Designing a nanobody against a Flavobacteriaceae sigma factor sensor

The target is a Flavobacteriaceae protein annotated as a sensor of an ECF-type sigma factor, possibly a single domain of it.

Target sequence: MKNKIQTLITILVFFIGTTFFYGQRNDWEKIKSLKVAFFTEQLELSSNEAKSFWPIYDEFEKELHKLYDDRRNLKRKYDYNNLSEEDSKHLLETYIEFEKEKVDITKTYYAKISKVLNYRKTYKLARLEEDFKRRLIREYRDKHKKGKQ

The site is helical, with the target's hydrophobic L67, L74 and F98 set among charged residues such as K66, D70, E97, E101 and D104.

Starting nanobody: QVQLVESGGGLVQAGGSLRLSCAVSGRNIDLRLAGWFRQAPGKEREFVAGIKWISGKTYVADSAKGRFTISRDNAKNSVYLQMDSLKPEDTALYYCAAPEKFSGYPPYSPGGYDYWGQGTQVTVSS

Here is the predicted structure of the unmutated complex.
């Protein structure tokens, strides 16, 4: 457990530090590089599988990011300290439509991914999405607790 | 700026068929959804059919179900409405529409559409 955590911290720090090596890259590109390395290893992608998988996965990520950005911008138009009943109803309906769209996008791209990989690796991908997110959150928390016992 | 241009309308006898086309043009086109609406004289604009661009999932109003089919061509940035078994009550001005981005409205709601074409007339004679 601790050795795996220290290895993950070392990998994360290394990829955060790659900004020095590549110049003007932002934090998103560093996180992406970590994801590529982690998913390629954990899904055991062959060279041919990786060549087919990554373009599809990158398109999937792009579409999800656009959806999240659009929702965030839509939500910014409201004062959440003083929502009317009418605005609250609309925002609830918007949330439901957002969840439907997220499911539709995910279903479409996982279907494409399963055709170039298989169902076992595609389901593992779904689990790795959550595992990667948790690992990033955990590393962020550990970074902010440096200097404590 | 996104532009929508409808074509393919005309006069047809009841029972006939028409195929409407909607050409989408503009900078950085990023379609998420496209819809067809219609407006008959003296009536409110109503939803006919819609298609989600990424998934290809379609939505068809009950009045058109089984008779109308919506489709898309990603390479041409075009949306099509195949109308079969046309009835006189299908006579209307038909509009193509699309949102600018995710709107939070369901596909059948006109409030979720930002860009609208000029419309193409469909007239179905008895």

Both chains are numbered sequentially, without an antibody numbering scheme. Every structure and effect on binding here is a computed best guess, not a measurement.

Initially, the binder's CDR1 loop forms salt bridges through D30 and R32, CDR2 contributes K52 and I54, and CDR3 meets the target with K101, F102, Y105 and P106. Each candidate makes swaps in the parent sequence, the best design so far.

What happens with K57G+F102Y+G104P?

Result: Predicted affinity falls sharply, and the parent sequence stays. In the parent, binder F102 rests against target L67, F98 and nearby acidic residues, while binder K57 (CDR2) and G104 (CDR3) only graze the surface. The candidate cannot be placed reliably, so its contacts are unknown. Tyrosine's hydroxyl may fit poorly, or proline may distort the loop.

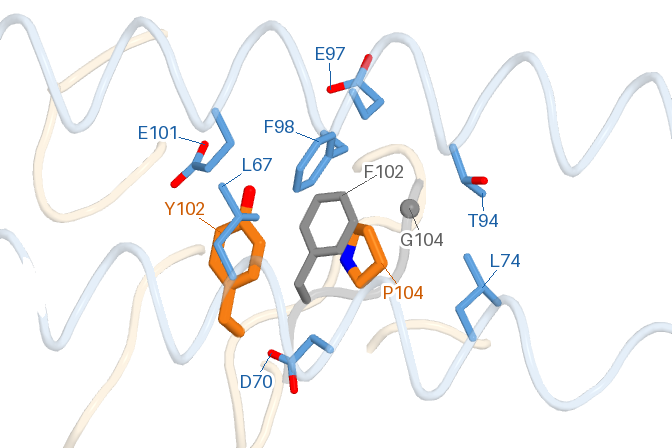
F102Y and G104P, with old side chains in gray, new ones in orange, and target residues including L67, T94 and F98 in blue. Dashes in these pictures mark polar contacts in a single prediction; the description keeps to bonds found in a majority of the models.

How does R32W+P106D fare?

Result: It scores far below the parent sequence and is dropped. Binder R32 had paired with target E101, and binder P106 had leaned on target E97. No dependable complex emerges, but removing a positive charge and adding a negative one plausibly suits this acidic stretch badly.

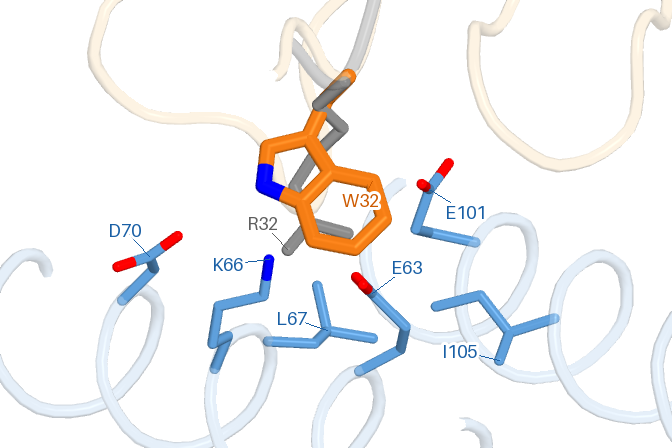
R32W laid onto the parent's pose, near target K66, D70 and E101.

What about Y59H+G104T+P106G?

Result: Predicted affinity is much lower, so nothing carries forward. Binder Y59, in CDR2, had only brushed target D104, while binder G104 and P106 lay by target E97. The new binding geometry is uncertain. Trading away both a glycine and a proline may reshape CDR3.

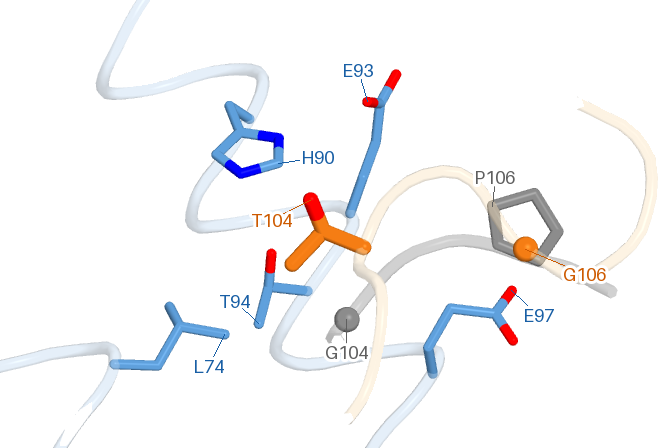
G104T and P106G laid onto the parent's pose, near target E93, T94 and E97.

What does D30E+Y105R+Y108S do?

Result: Predicted affinity rises, and this becomes the parent sequence. Binder E30 keeps the salt bridge to target K66 without D30's closeness to the like-charged target E63. Binder R105 lies against target H90 as the tyrosine did, and CDR3 position 108 makes no lasting contact either way. Elsewhere, binder F102 gains target R71, binder P106 gains target E93, and binder G104 forms a backbone hydrogen bond with target T94. Less repulsion and a better seated CDR3 may both help, but no swap is isolated.

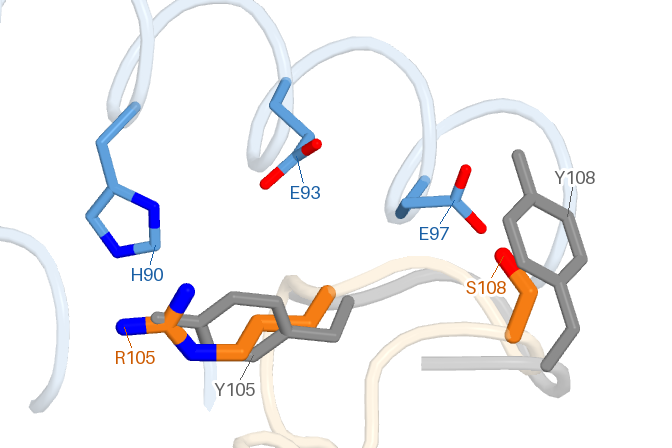
Y105R and Y108S, with target H90, E93 and E97.

Where does F102L+G104T land?

Result: The pair is predicted to be very harmful and is discarded. Binder F102 had spanned target L67, L74 and F98, and binder G104 had bonded to target T94. No trustworthy arrangement is found. Leucine may cover the patch less well than a ring, or threonine may crowd the loop.

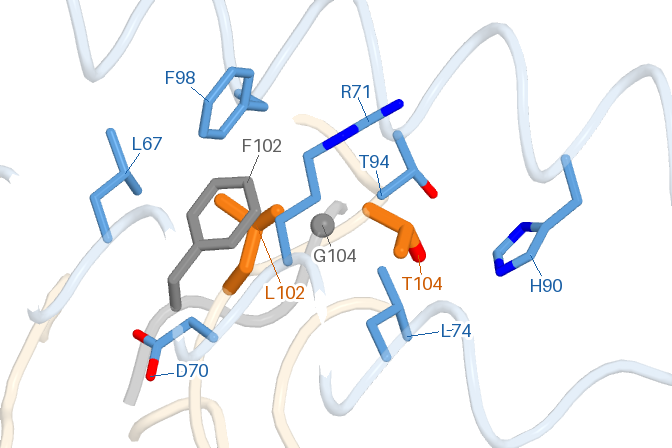
F102L and G104T, with target residues including L67, L74, T94 and F98.

What follows from P99G+S103R?

Result: This candidate scores above the parent sequence and replaces it. The swapped CDR3 residues' own contacts do not explain why: before and after, position 99 has no stable partner and position 103 just skims target L74. Binder F102 adds target T94, and binder K52 regains a salt bridge to target D104. However, binder K101, G104 and P106 lose contacts, and binder E30 nears target E63. A change in loop shape may be responsible.

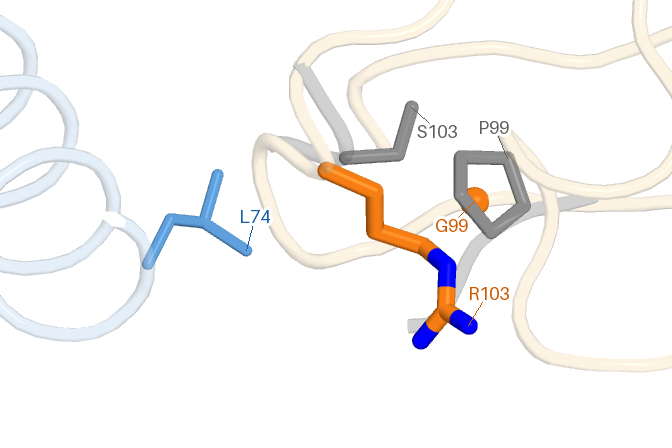
S103R and P99G, with target L74.

How does I54P+S55L+F102Q compare?

Result: Predicted affinity falls steeply, and the swaps are rejected. Binder I54 had rested on target E63 and T108, with neighboring binder S55 hardly engaged. The complex is now too uncertain to read. Polar glutamine probably suits F102's hydrophobic patch poorly, though proline could also disturb CDR2.

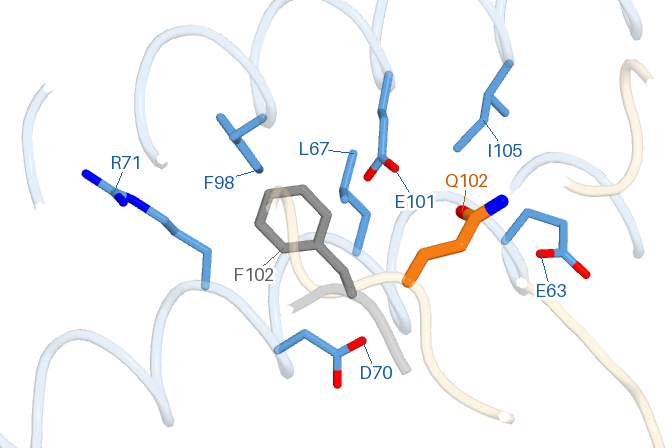
F102Q, with target residues including L67, D70 and F98.

What is the effect of E30D+R103T?

Result: Predicted affinity is lower, so the parent sequence stands. Binder E30 has by now paired with target K62; the shorter D30 pairs with target K66 instead, still near target E63. Binder T103 stays peripheral. Binder F102 loses target L74 and E101, and binder P106 loses target E97, so looser CDR3 packing may explain the decline.

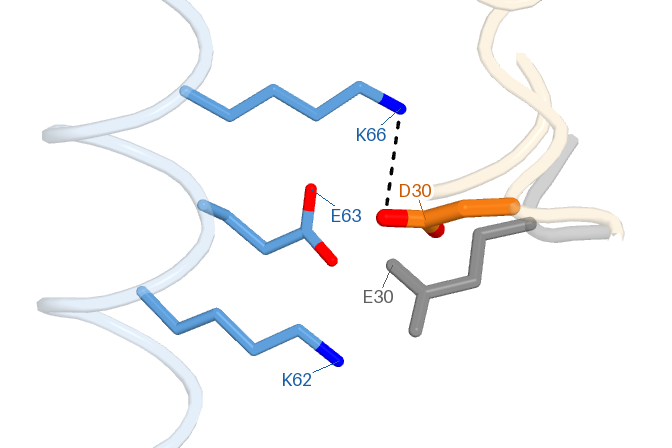
E30D, with target K62, E63 and K66.

And E30N+P106D?

Result: It scores below the parent sequence and is set aside. Neutral binder N30 gives up the salt bridge to target K62, and binder F102 loses target E101. Binder D106 replaces proline's packing against target E97 with a like charge, which probably repels.

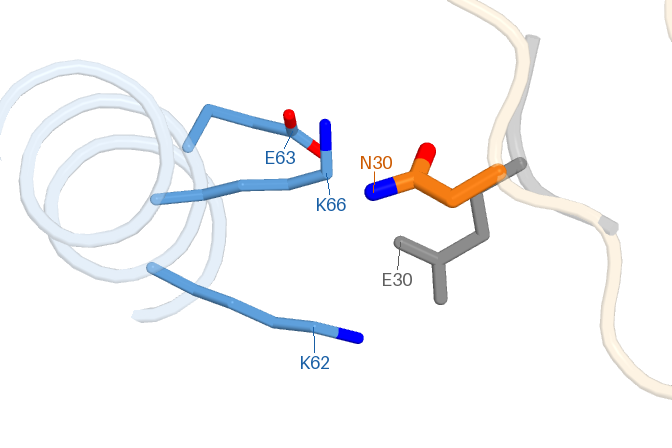
E30N, with target K62, E63 and K66.

What comes of N28T+I29V?

Result: Predicted affinity is about unchanged, and the parent sequence is kept. Neither CDR1 position holds onto the target before or after, which may explain the tolerance. Binder F102 loses target E101 at no evident cost.

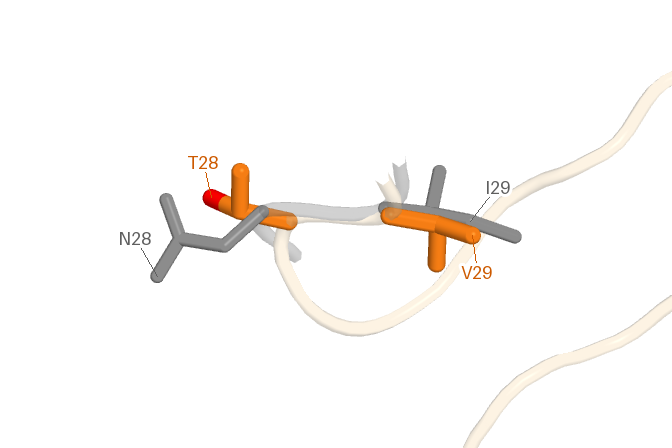
N28T and I29V, with no target residue close enough to draw.

How about I29V+P110A?

Result: These swaps are predicted to be essentially harmless, but are not adopted. Like binder position 29, CDR3 position 110 has no persistent contact with either side chain. Binder F102 again slips away from target E101, suggesting that this contact is dispensable.

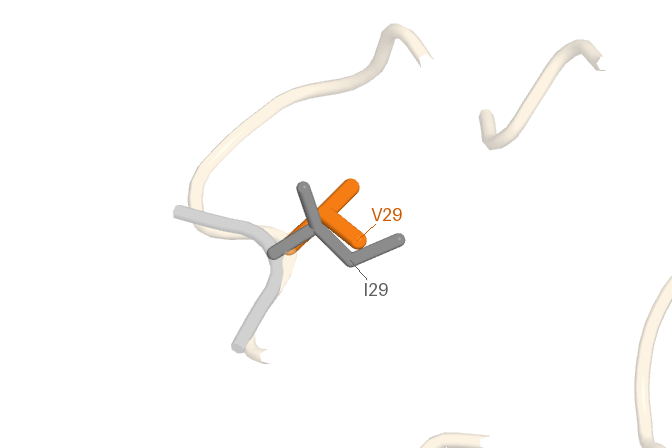
I29V, with no target residue near enough to show.

What does N28T+P110A give?

Result: It scores about level with the parent sequence, which stays. Both positions remain without a regular target partner. Binder P106 picks up target E93 without apparent benefit.

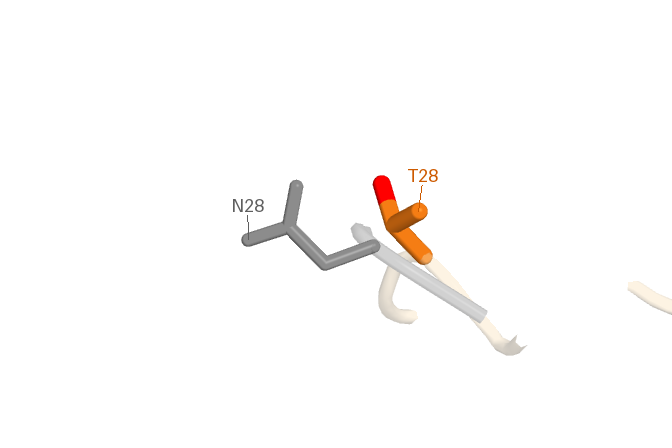
N28T, with no target residue within drawing range.

How does E100D+F102Y+P106D turn out?

Result: Predicted affinity is far lower, and the candidate is dropped. In the parent's CDR3, E100 has a backbone hydrogen bond with target K66, F102 covers the hydrophobic patch, and P106 meets target E97. No credible placement remains. Since P106D allowed one alongside E30N, suspicion falls on F102Y, E100D or the combination.

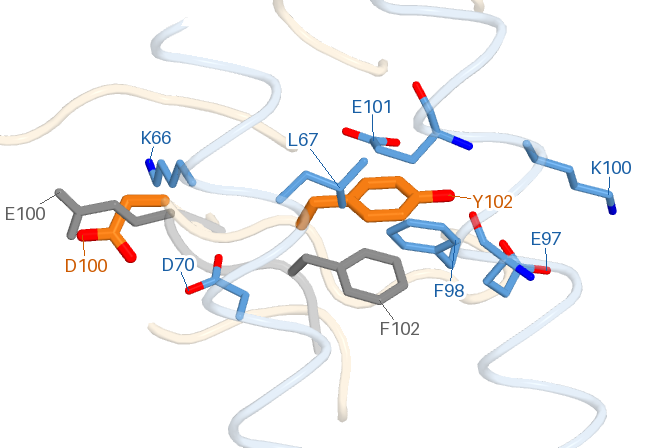
F102Y and E100D laid onto the parent's pose, near target K66, L67, D70 and F98.

What happens with I54V+P106Y?

Result: This scores far below the parent sequence and goes no further. The new contacts cannot be assigned with confidence. Valine may be too short to match binder I54's packing on target E63 and T108, or tyrosine may not fit where binder P106 met target E97.

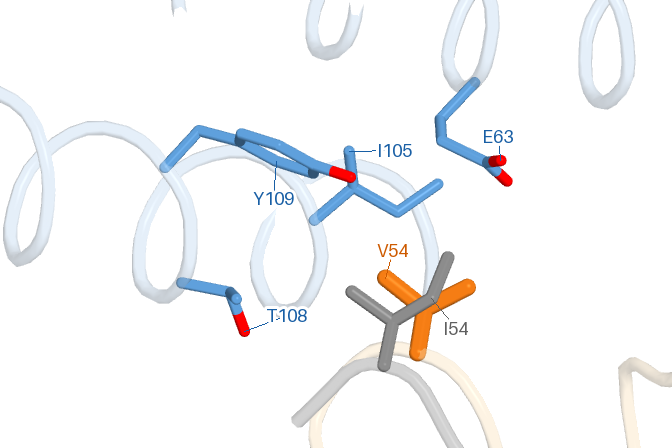
I54V, with target E63, I105, T108 and Y109.

Where does E30K+R103K+R105H land?

Result: Predicted affinity holds roughly steady, and the parent sequence remains. Binder K30 loses the salt bridge to target K62 but also the like charge beside target E63. Binder K103 stays marginal, while binder H105 packs against and hydrogen bonds to target H90, which R105 now only brushes. Binder P106 gains target E93, and binder F102 loses target L74 and E101. Gains and losses may cancel.

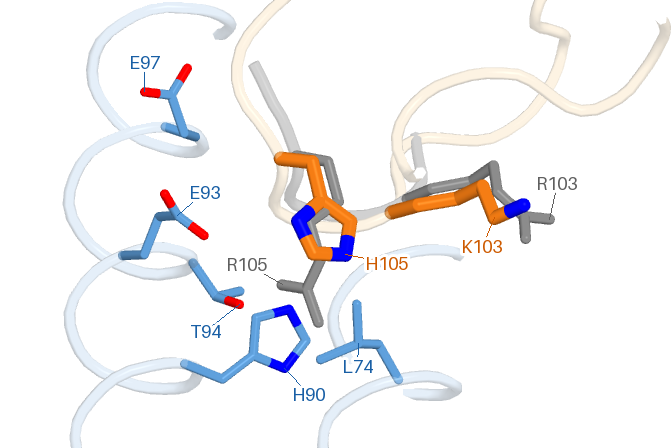
R105H and R103K, with target residues including L74, H90 and E97.

The best design overall carries D30E+P99G+S103R+Y105R+Y108S. Its predicted affinity is far higher than the starting nanobody's, with moderate confidence in the modelled interface.

Final sequence: QVQLVESGGGLVQAGGSLRLSCAVSGRNIELRLAGWFRQAPGKEREFVAGIKWISGKTYVADSAKGRFTISRDNAKNSVYLQMDSLKPEDTALYYCAAGEKFRGRPPSSPGGYDYWGQGTQVTVSS

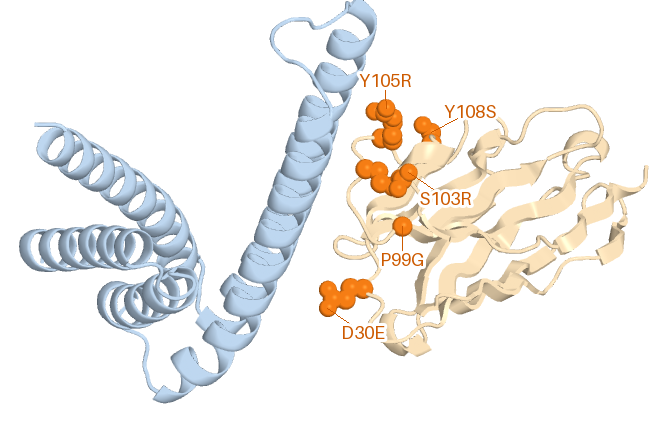
The whole final complex, with the target in pale blue, the binder in pale orange, and side chains that differ from the start as orange spheres.

The predictions favor a binder with phenylalanine at 102, covering target L67, L74 and F98 and making a backbone hydrogen bond with target D70. Around it, the binder's positive R32 and K52 meet the target's acidic E101 and D104 patch, its I54 packs against target E63 and T108, and its P106 against target E97. Glutamate at binder position 30 pairs with target K62, though that bridge appears replaceable. Binder positions 28, 29 and 110 tolerate the modest swaps tried.

The predictions argue against replacing binder F102, G104, P106 or I54, and against placing an acidic side chain beside target E97. Every candidate that does so scores lower, although each carries several swaps, so the blame on any single position remains an inference.